A helix-borne tyrosine, touched by several residues of the starting antibody Fv, is the most distinctive feature of this site on antibiotic biosynthesis monooxygenase. All structures and binding effects described here are predictions, and none has been measured at the bench.

Target sequence: MGHFVITFRIKSDDDYNKRYASFTERVSKIASRKWEETSSFYAIEATGTAASICTDLYVSSDFNANKDLMVVIDLDRKEKAVKGTPEYPHTLEACLGF

Starting Fv: VH: QVQLQESGPGLVKPSETLSLTCTVSGFSIGFPHWHWVRQAPGKGLEWLGVILDDEPPFYNTPFTSRLTISVDTSKNQFSLKLSSVTAADTAVYYCARSESGVIEHWGQGTLVTVSS VL: EIVLTQSPDFQSVTPKEKVTITCRASQSGNLYVHWYQQKPDQSPKLLIKHDKKLASGIPSRFSGSGSGTDFTLTINSLEAEDAATYYCQQDFPLNRTFGQGTKLEIK

Folding the sequences together gives this model.
């Protein structure tokens, strides 16, 4: 079991509700434990790596890499995976330290 | 309503490349998830891979070295190339569309025979 | 890789009977199982998604259940048109895999 943080932004457009519902449902499916008391943020226990969890959420939901953004952070390994296009990818790495 | 149609040669020689195209109507191809699945005669279904958005495709592990999936948005088509084929690659090939991770819309399938 | 094993491989059934098909995953995990029907020379047709959700246009005599490693498709009152091969399919991360199939024939 690994420990992960997931932060995300689903673009507000006509399909927002569908993509948001699909994405969040898939997070609930892959998490063995989930904390979700703040917006667009999950702390989870799950099997996998930041990369494999990011890929699962991308392939098995309606997440759209041209519109949406997610960052999956592995707290144990200090690794991250990103899908979508962050404006400031170098600042993210600098602030996280990885 | 939604239609997917496979096309391509029905006969391919061993060691050559199998090449198929799926033509999609009723959807814009750029946003949904597009799959290839095959079924050898008298056998079960085998997932080959998926392509999403403009991102690189994801392939079933045994096929990573031989399989290429690509999209042509201008023609509303996506394609399959499987290199170095053998008789074991003889199958009906289906293209399909998924939503929320579920493969839901299937083409009619096209039989490809690998034979000298 | 997750292997799905269906049971039985073949069953000869009488109309109006209840039919149960099982699907067993080789590993437990956070996977969904989907069920497909395939008639001879036809493409597969989605029946059940996400373990238990009936797909659009599918008669209510079909239902799905299960969790963990054991999943079930049930046909509550079999009709002659239900003669087909049935496949379960799992969606664990990248590699989708299908069960080997269960063929139902009408007596």
């Amino acid at each position: 079991m690994g420990h992960f943080v997931i932060t995300f932004r689903i673009k507000s457009d006509d399909d927002y509700n569908k993509r948001y519902a699909s994405f969040t449902e898939r997070v609930s499916k892959i998490a063995s434990r989930k904390w979700e008391e703040t917006s667009s943020f999950y702390a989870i226990e799950a099997t996998g790596t930041a990369a494999s969890i990011c890929t699962d959420l991308y392939v098995s939901s309606d997440f759209n890499a041209n519109k949406d953004l997610m960052v999956v952070i592995d707290l144990d390994r200090k690794e991250k995976a990103v899908k979508g296009t962050p404006e400031y990818p170098h600042t993210l790495e600098a602030c996280l330290g990885f | 309503q939604v239609q997917l149609q496979e096309s391509g040669p029905g006969l391919v020689k061993p060691s050559e490349t199998l090449s198929l195209t799926c033509t999609v109507s009723g959807f814009s191809i750029g946003f949904p998830h597009w799959h290839w699945v095959r079924q050898a005669p008298g056998k079960g279904l085998e997932w080959l891979g998926v392509i999403l958005d403009d991102e690189p495709p994801f392939y079933n592990t045994p096929f990573t070295s031989r399989l290429t999936i690509s999209v042509d948005t201008s023609k509303n088509q996506f394609s399959l190339k499987l290199s170095s084929v053998t008789a074991a690659d003889t199958a009906v090939y289906y293209c399909a569309r998924s939503e929320s991770g579920v493969i839901e819309h299937w083409g009619q399938g096209t039989l490809v025979t690998v034979s000298s | 890789e997750i292997v799905l094993t269906q049971s039985p491989d073949f069953q000869s059934v009488t109309p109006k009977e209840k039919v149960t098909i099982t699907c067993r995953a080789s590993q437990s995990g956070n996977l969904y199982v989907h069920w497909y029907q395939q008639k001879p020379d036809q493409s597969p047709k989605l029946l059940i998604k996400h373990d238990k959700k009936l797909a659009s246009g599918i008669p209510s005599r079909f239902s799905g259940s299960g969790s963990g490693t054991d999943f079930t498709l049930t046909i509550n009152s079999l009709e002659a048109e239900d003669a087909a091969t049935y496949y379960c399919q799992q969606d664990f991360p990248l590699n989708r895999t299908f069960g080997q199939g269960t063929k139902l024939e009408i007596k």

Numbering is sequential along each chain. Binder residues carry VH or VL, and all others belong to the target. Each round mutates the template, the best design so far.

Round 1 puts asparagine in place of VH Asp53 and glycine in place of VL Asn30, and ties with the template in silico. Hydrogen bonds to target Tyr58 and the Ala65 and Ile30 backbones disappear, so the contacts do not explain the tie. The template stays.

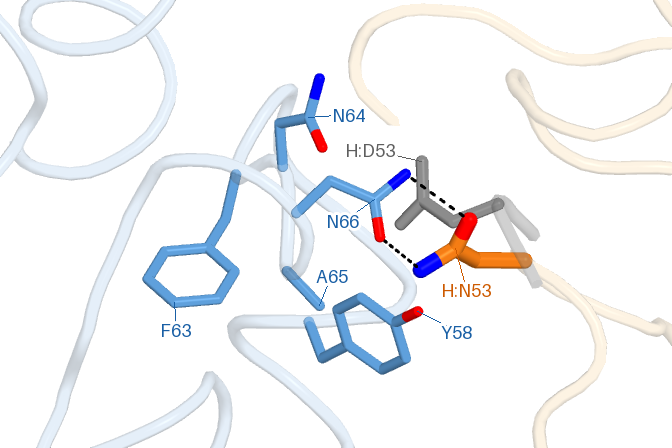
Asparagine (orange) in place of VH Asp53 (gray), with target Tyr58, Ala65 and Asn66 (blue). In every panel, a dashed line is a polar contact in that particular model; the text follows the consensus of the predictions, so the two can differ.

With arginine in place of VH Glu99 and serine in place of VH Gly101, round 2 comes out level. CDR-H3 trades a salt bridge with Lys18 for bridges with Asp15 and Asp62, suggesting that this mixed patch accepts either charge. Neither mutation is kept.

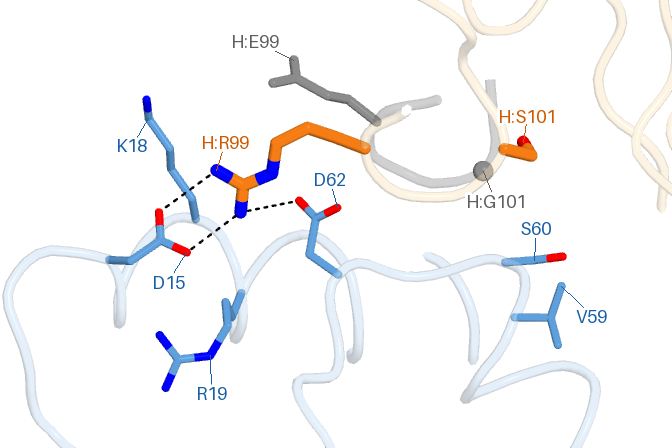
Arginine in place of VH Glu99 and serine in place of VH Gly101, with target Asp15, Lys18 and Asp62.

Round 3, tryptophan in place of VL Asn30, outperforms the template in silico and replaces it. Asparagine lay against Lys29 and Ile30. The larger CDR-L1 residue reaches Gly48, Ser52, Ile53 and Asp56 and hydrogen-bonds to Thr47, probably gaining by burying more surface.

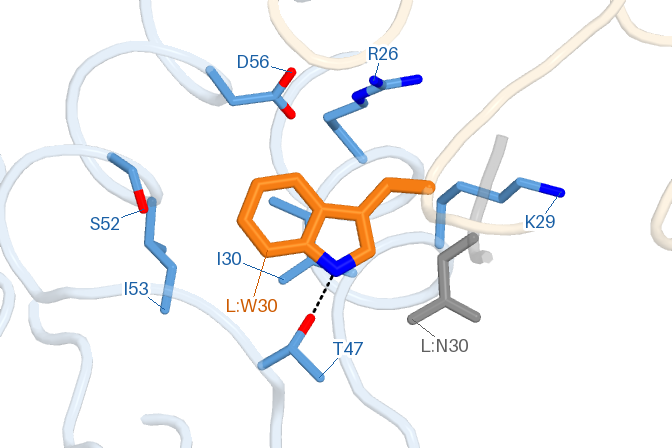
Tryptophan in place of VL Asn30, with target Ile30, Thr47 and Ile53.

Tyrosine in place of VL Trp30 and histidine in place of VL Tyr32 underperform heavily in round 4 and are dropped. The first retreats to Lys29 and Ile30, while the second loses a hydrogen bond to Glu25. Either loss could matter.

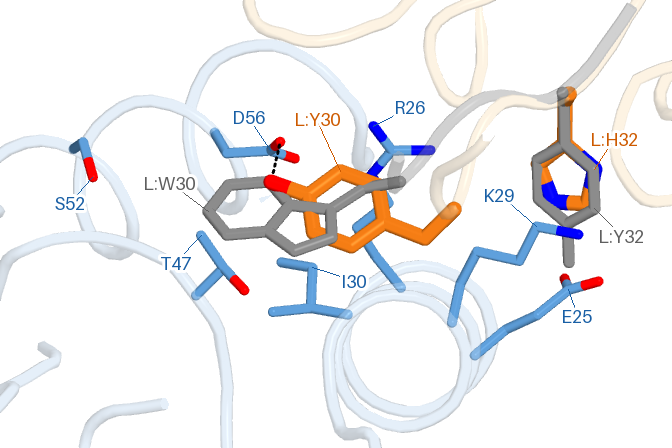
Tyrosine in place of VL Trp30 and histidine in place of VL Tyr32, with target Glu25, Lys29 and Ile30.

Round 5 tries threonine in place of VH Asp53 and arginine in place of VH Glu55, and underperforms by a wide margin, leaving the template intact. The modelled placement is too uncertain to read contacts from. Putting a positive charge where glutamate paired with Lys83 is one plausible cost.

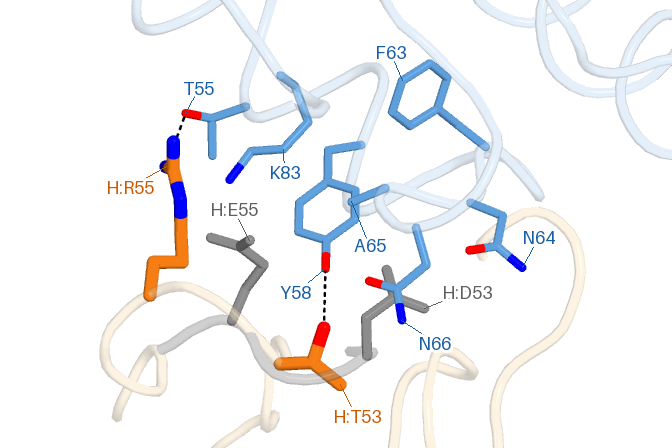
Threonine in place of VH Asp53 and arginine in place of VH Glu55, with target Tyr58, Ala65 and Lys83.

In round 6, tyrosine in place of VH Glu99 and glutamine in place of VL Asp91 underperform in silico. The neutral side chains give up salt bridges to Lys18 and Arg26 respectively, the likely cause. Both acids stay.

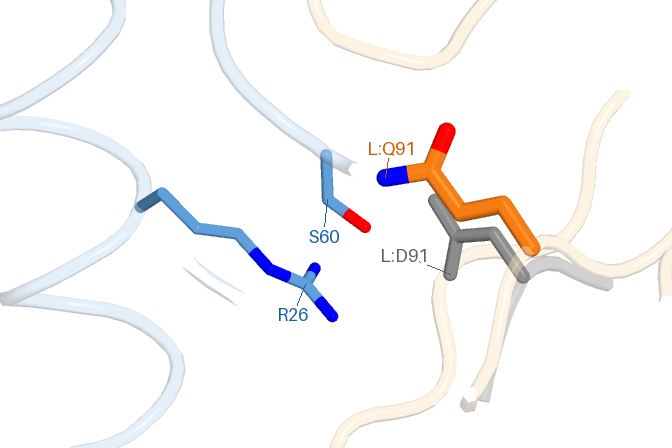
Glutamine in place of VL Asp91, with target Arg26 and Ser60.

Leucine in place of VH Asp53, alone in round 7, strongly underperforms and is discarded. Aspartate hydrogen-bonded to Tyr58 and the Ala65 backbone, whereas leucine only grazes Tyr58 and Asn66. Since asparagine was tolerated in round 1 without those bonds, the trouble may be a hydrophobic group in a polar spot.

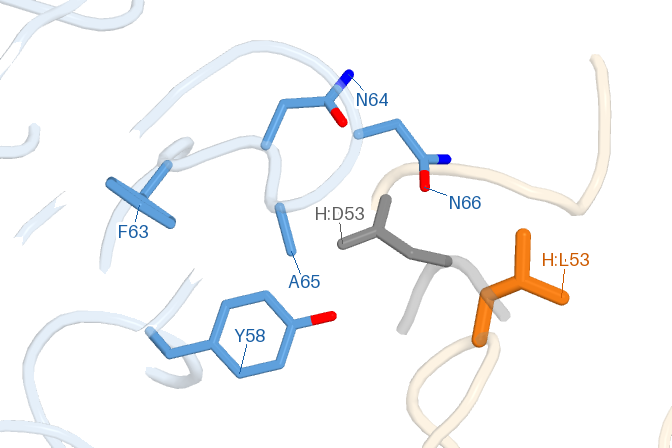
Leucine in place of VH Asp53, with target Tyr58, Ala65 and Asn66.

Round 8 brings lysine in place of VH His33 and glutamate in place of VH Pro56, and outperforms the template. Histidine only brushed the target, but the longer CDR-H1 lysine lies against Tyr58 and hydrogen-bonds to the Phe63 backbone. The glutamate takes over the Lys83 salt bridge from VH Glu55, and VH Asp54 gains bonds to Tyr58. Both mutations carry forward, their separate contributions unknown.

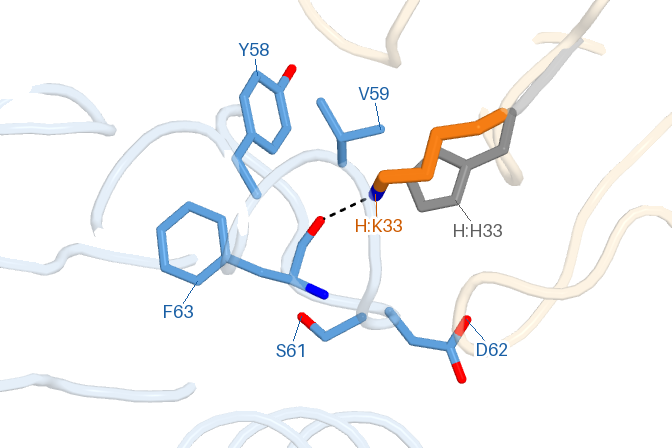
Lysine in place of VH His33, with target Tyr58 and Phe63.

Aspartate in place of VH Glu56 and isoleucine in place of VH Gly101 underperform severely in round 9. The Lys83 bridge survives, but glycine's backbone hydrogen bond with Ser60 gives way to simple packing, and VH Lys33 loses Tyr58 and Phe63. Added bulk may displace the loops. The template holds.

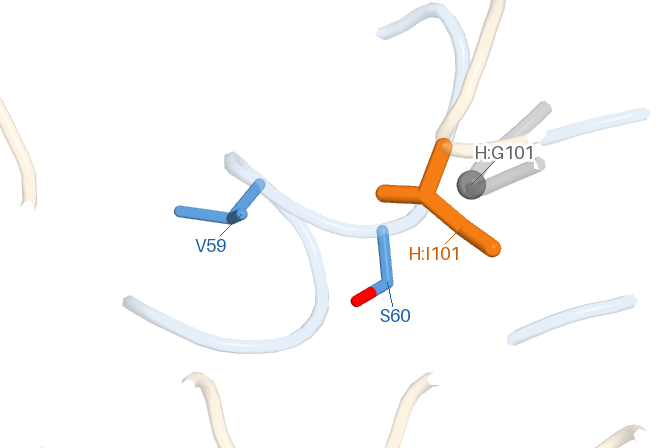
Isoleucine in place of VH Gly101, with target Val59 and Ser60.

Round 10 pairs phenylalanine in place of VH Leu52 with alanine in place of VH Gly101, and underperforms in silico. The ring adds contact with Val59, yet the same Ser60 bond and VH Lys33 contacts vanish. The repeat hints at crowding at VH position 101, though serine was tolerated there on the starting template. Neither mutation stays.

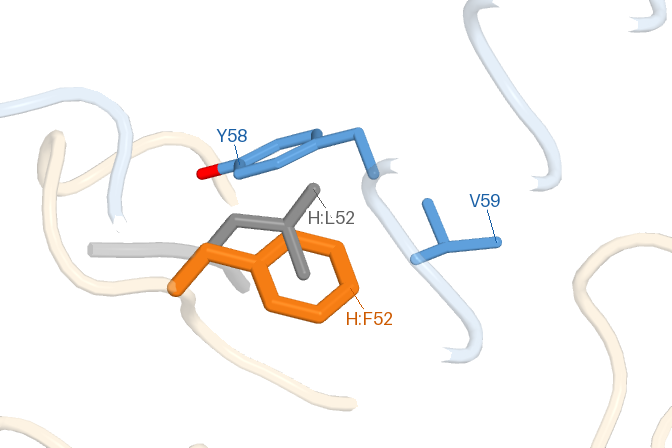
Phenylalanine in place of VH Leu52, with target Tyr58 and Val59.

For round 11, glycine in place of VL Trp30 and tyrosine in place of VL Leu94 match the template, which remains. The broad tryptophan contact is gone, while tyrosine adds Thr55 to leucine's Val59 contact and VL Asp51 pairs with Lys29. These gains may offset the loss.

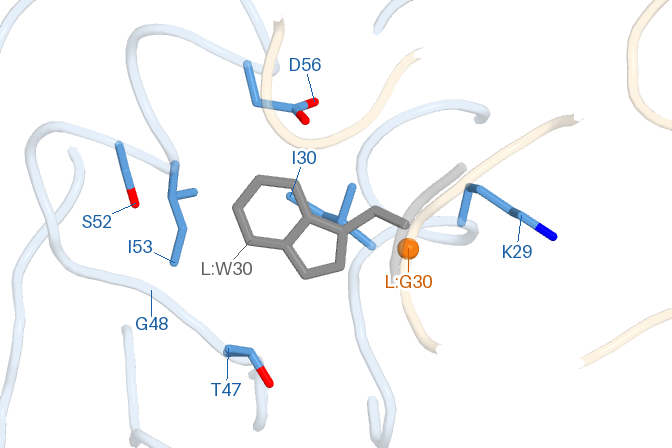
Glycine in place of VL Trp30, with target Ile30, Thr47 and Ile53.

Aspartate in place of VH Ser100 makes no clear difference in round 12 and is not adopted. A new hydrogen bond to Ser22 seems balanced by the lost side-chain bond to Asp62 and the nearby like charges of Glu25 and Asp62.

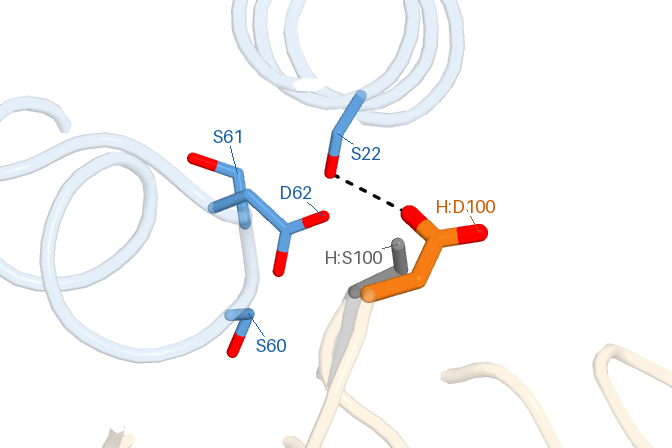
Aspartate in place of VH Ser100, with target Ser22 and Asp62.

Round 13, with phenylalanine in place of VL Leu31 and leucine in place of VL Pro93, outperforms in silico and becomes the template. Phenylalanine keeps the backbone bond to Lys29. Where proline made no lasting contact, the CDR-L3 leucine rests on Ser52 and Asp56 and bonds to Asp56 through its backbone. The amide hydrogen that proline lacks may help, though neither mutation is tested alone.

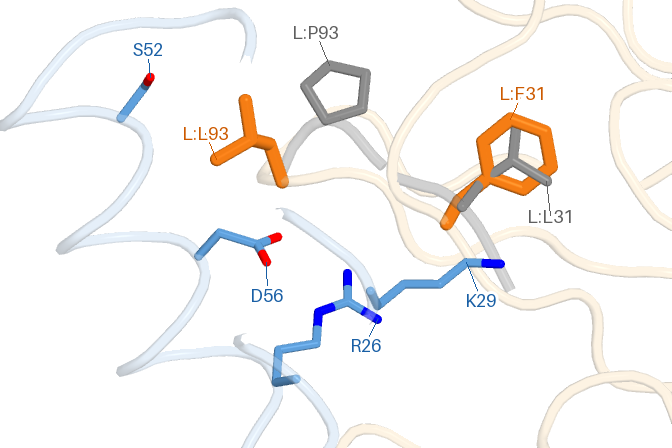
Phenylalanine in place of VL Leu31 and leucine in place of VL Pro93, with target Lys29, Ser52 and Asp56.

Leucine in place of VH Asp54 and phenylalanine in place of VL Leu93 underperform in round 14 and are set aside. Leucine cannot keep aspartate's side-chain bond to Tyr58 or its salt bridge with Lys83. Phenylalanine reaches Ile53 but may jostle VL Trp30, which loses its Ser52 contact and Arg26 bond.

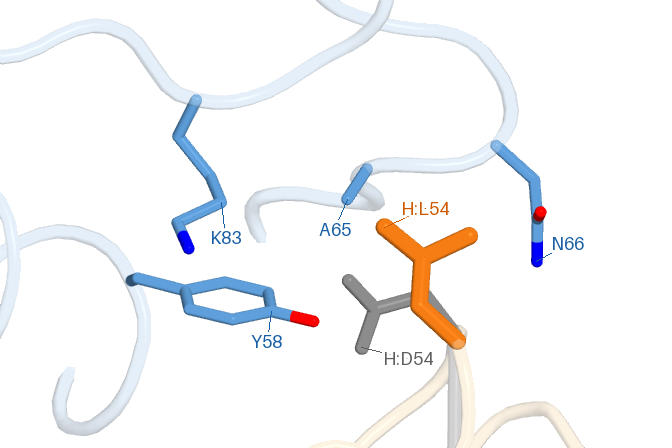
Leucine in place of VH Asp54, with target Tyr58, Ala65 and Lys83.

Round 15 introduces leucine in place of VH Phe58 and glutamate in place of VL Phe92, a pair that underperforms the template. The VH ring covered Thr55, Tyr58 and Val59, a patch leucine scarcely reaches, and glutamate finds no steady partner. Lost packing is a plausible cause, and both phenylalanines remain.

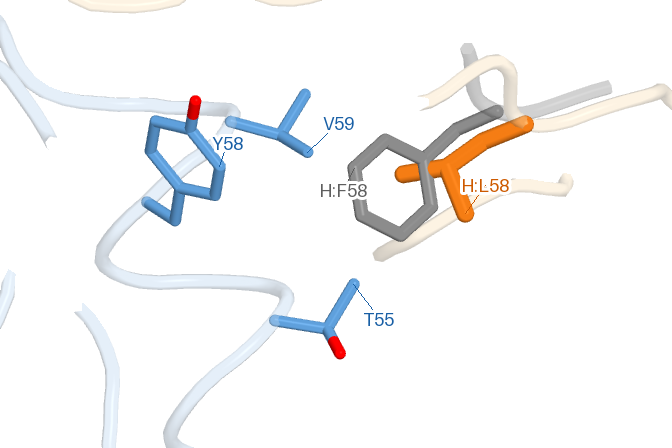
Leucine in place of VH Phe58, with target Thr55, Tyr58 and Val59.

In round 16, aspartate in place of VH Ser100 and tyrosine in place of VL Leu94 outperform in silico and are both kept. Aspartate again bonds to Ser22, tyrosine settles on Thr55 and Val59 where leucine only skimmed them, and the CDR-L3 backbone gains bonds to Ser60. Aspartate's earlier tie points toward tyrosine as the contributor, but the template has changed since then.

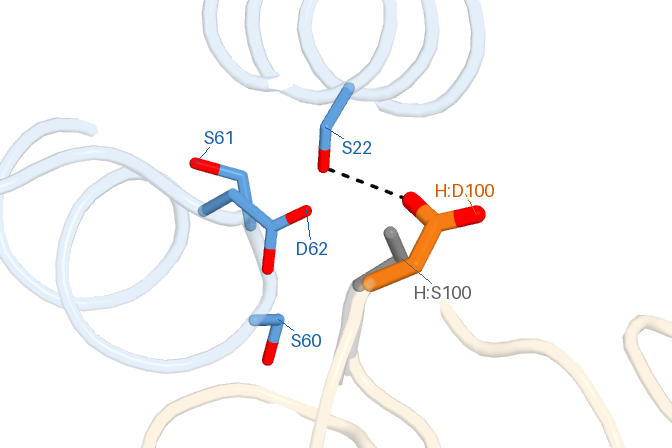
Aspartate in place of VH Ser100, with target Ser22, Ser60 and Asp62.

Isoleucine in place of VL Val33 and serine in place of VL Lys52 leave round 17 even with the template and are not retained. Neither position holds a target contact before or after, which probably explains the tie.

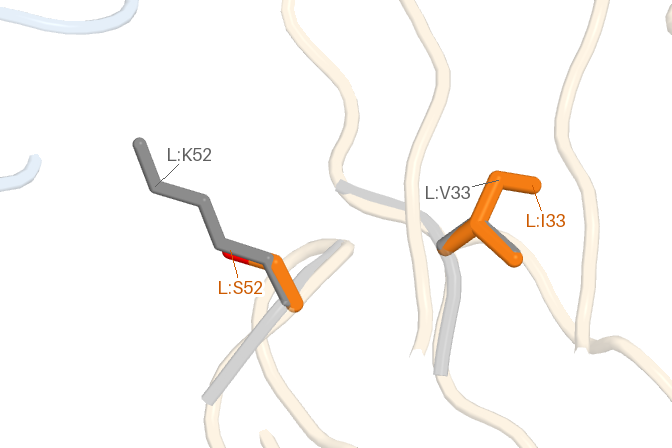
Isoleucine in place of VL Val33 and serine in place of VL Lys52, with no target residue near enough to draw.

The best design is that of round 16, which far outperforms the start in silico and has a confidently predicted interface. It carries VH Lys33, VH Glu56, VH Asp100, VL Trp30, VL Phe31, VL Leu93 and VL Tyr94.

Final Fv: VH: QVQLQESGPGLVKPSETLSLTCTVSGFSIGFPKWHWVRQAPGKGLEWLGVILDDEEPFYNTPFTSRLTISVDTSKNQFSLKLSSVTAADTAVYYCARSEDGVIEHWGQGTLVTVSS VL: EIVLTQSPDFQSVTPKEKVTITCRASQSGWFYVHWYQQKPDQSPKLLIKHDKKLASGIPSRFSGSGSGTDFTLTINSLEAEDAATYYCQQDFLYNRTFGQGTKLEIK

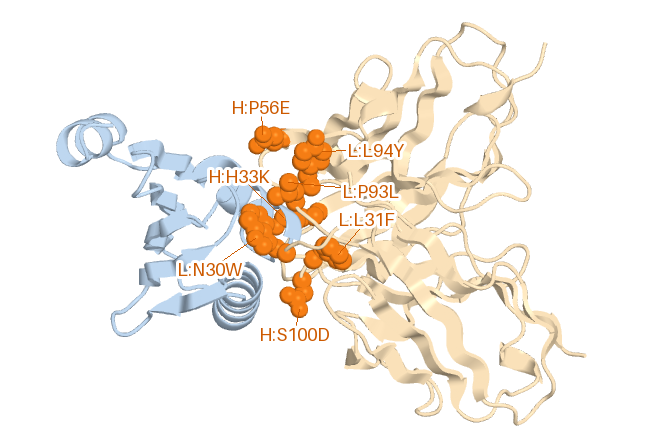
The final complex, target pale blue and binder pale orange, with side chains that differ from the start as orange spheres.

The predictions favor a binder that surrounds target Tyr58 and its neighbours with both polar and packing groups: lysine at VH 33, a small polar residue such as aspartate at VH 53, acids at VH 54 and VH 56 facing Lys83, and aromatic rings at VH 58 and VL 94 over Thr55 and Val59. They also favor tryptophan at VL 30 and leucine at VL 93 near Ser52 and Asp56, tyrosine at VL 32 for Glu25, an acid at VL 91 for Arg26, and a charged residue at VH 99.

They disfavor leucine at VH 53 most clearly. On the weaker evidence of paired mutations, they also disfavor hydrophobic side chains at VH 101, a smaller residue at VH 58, and removing salt bridges without replacing them.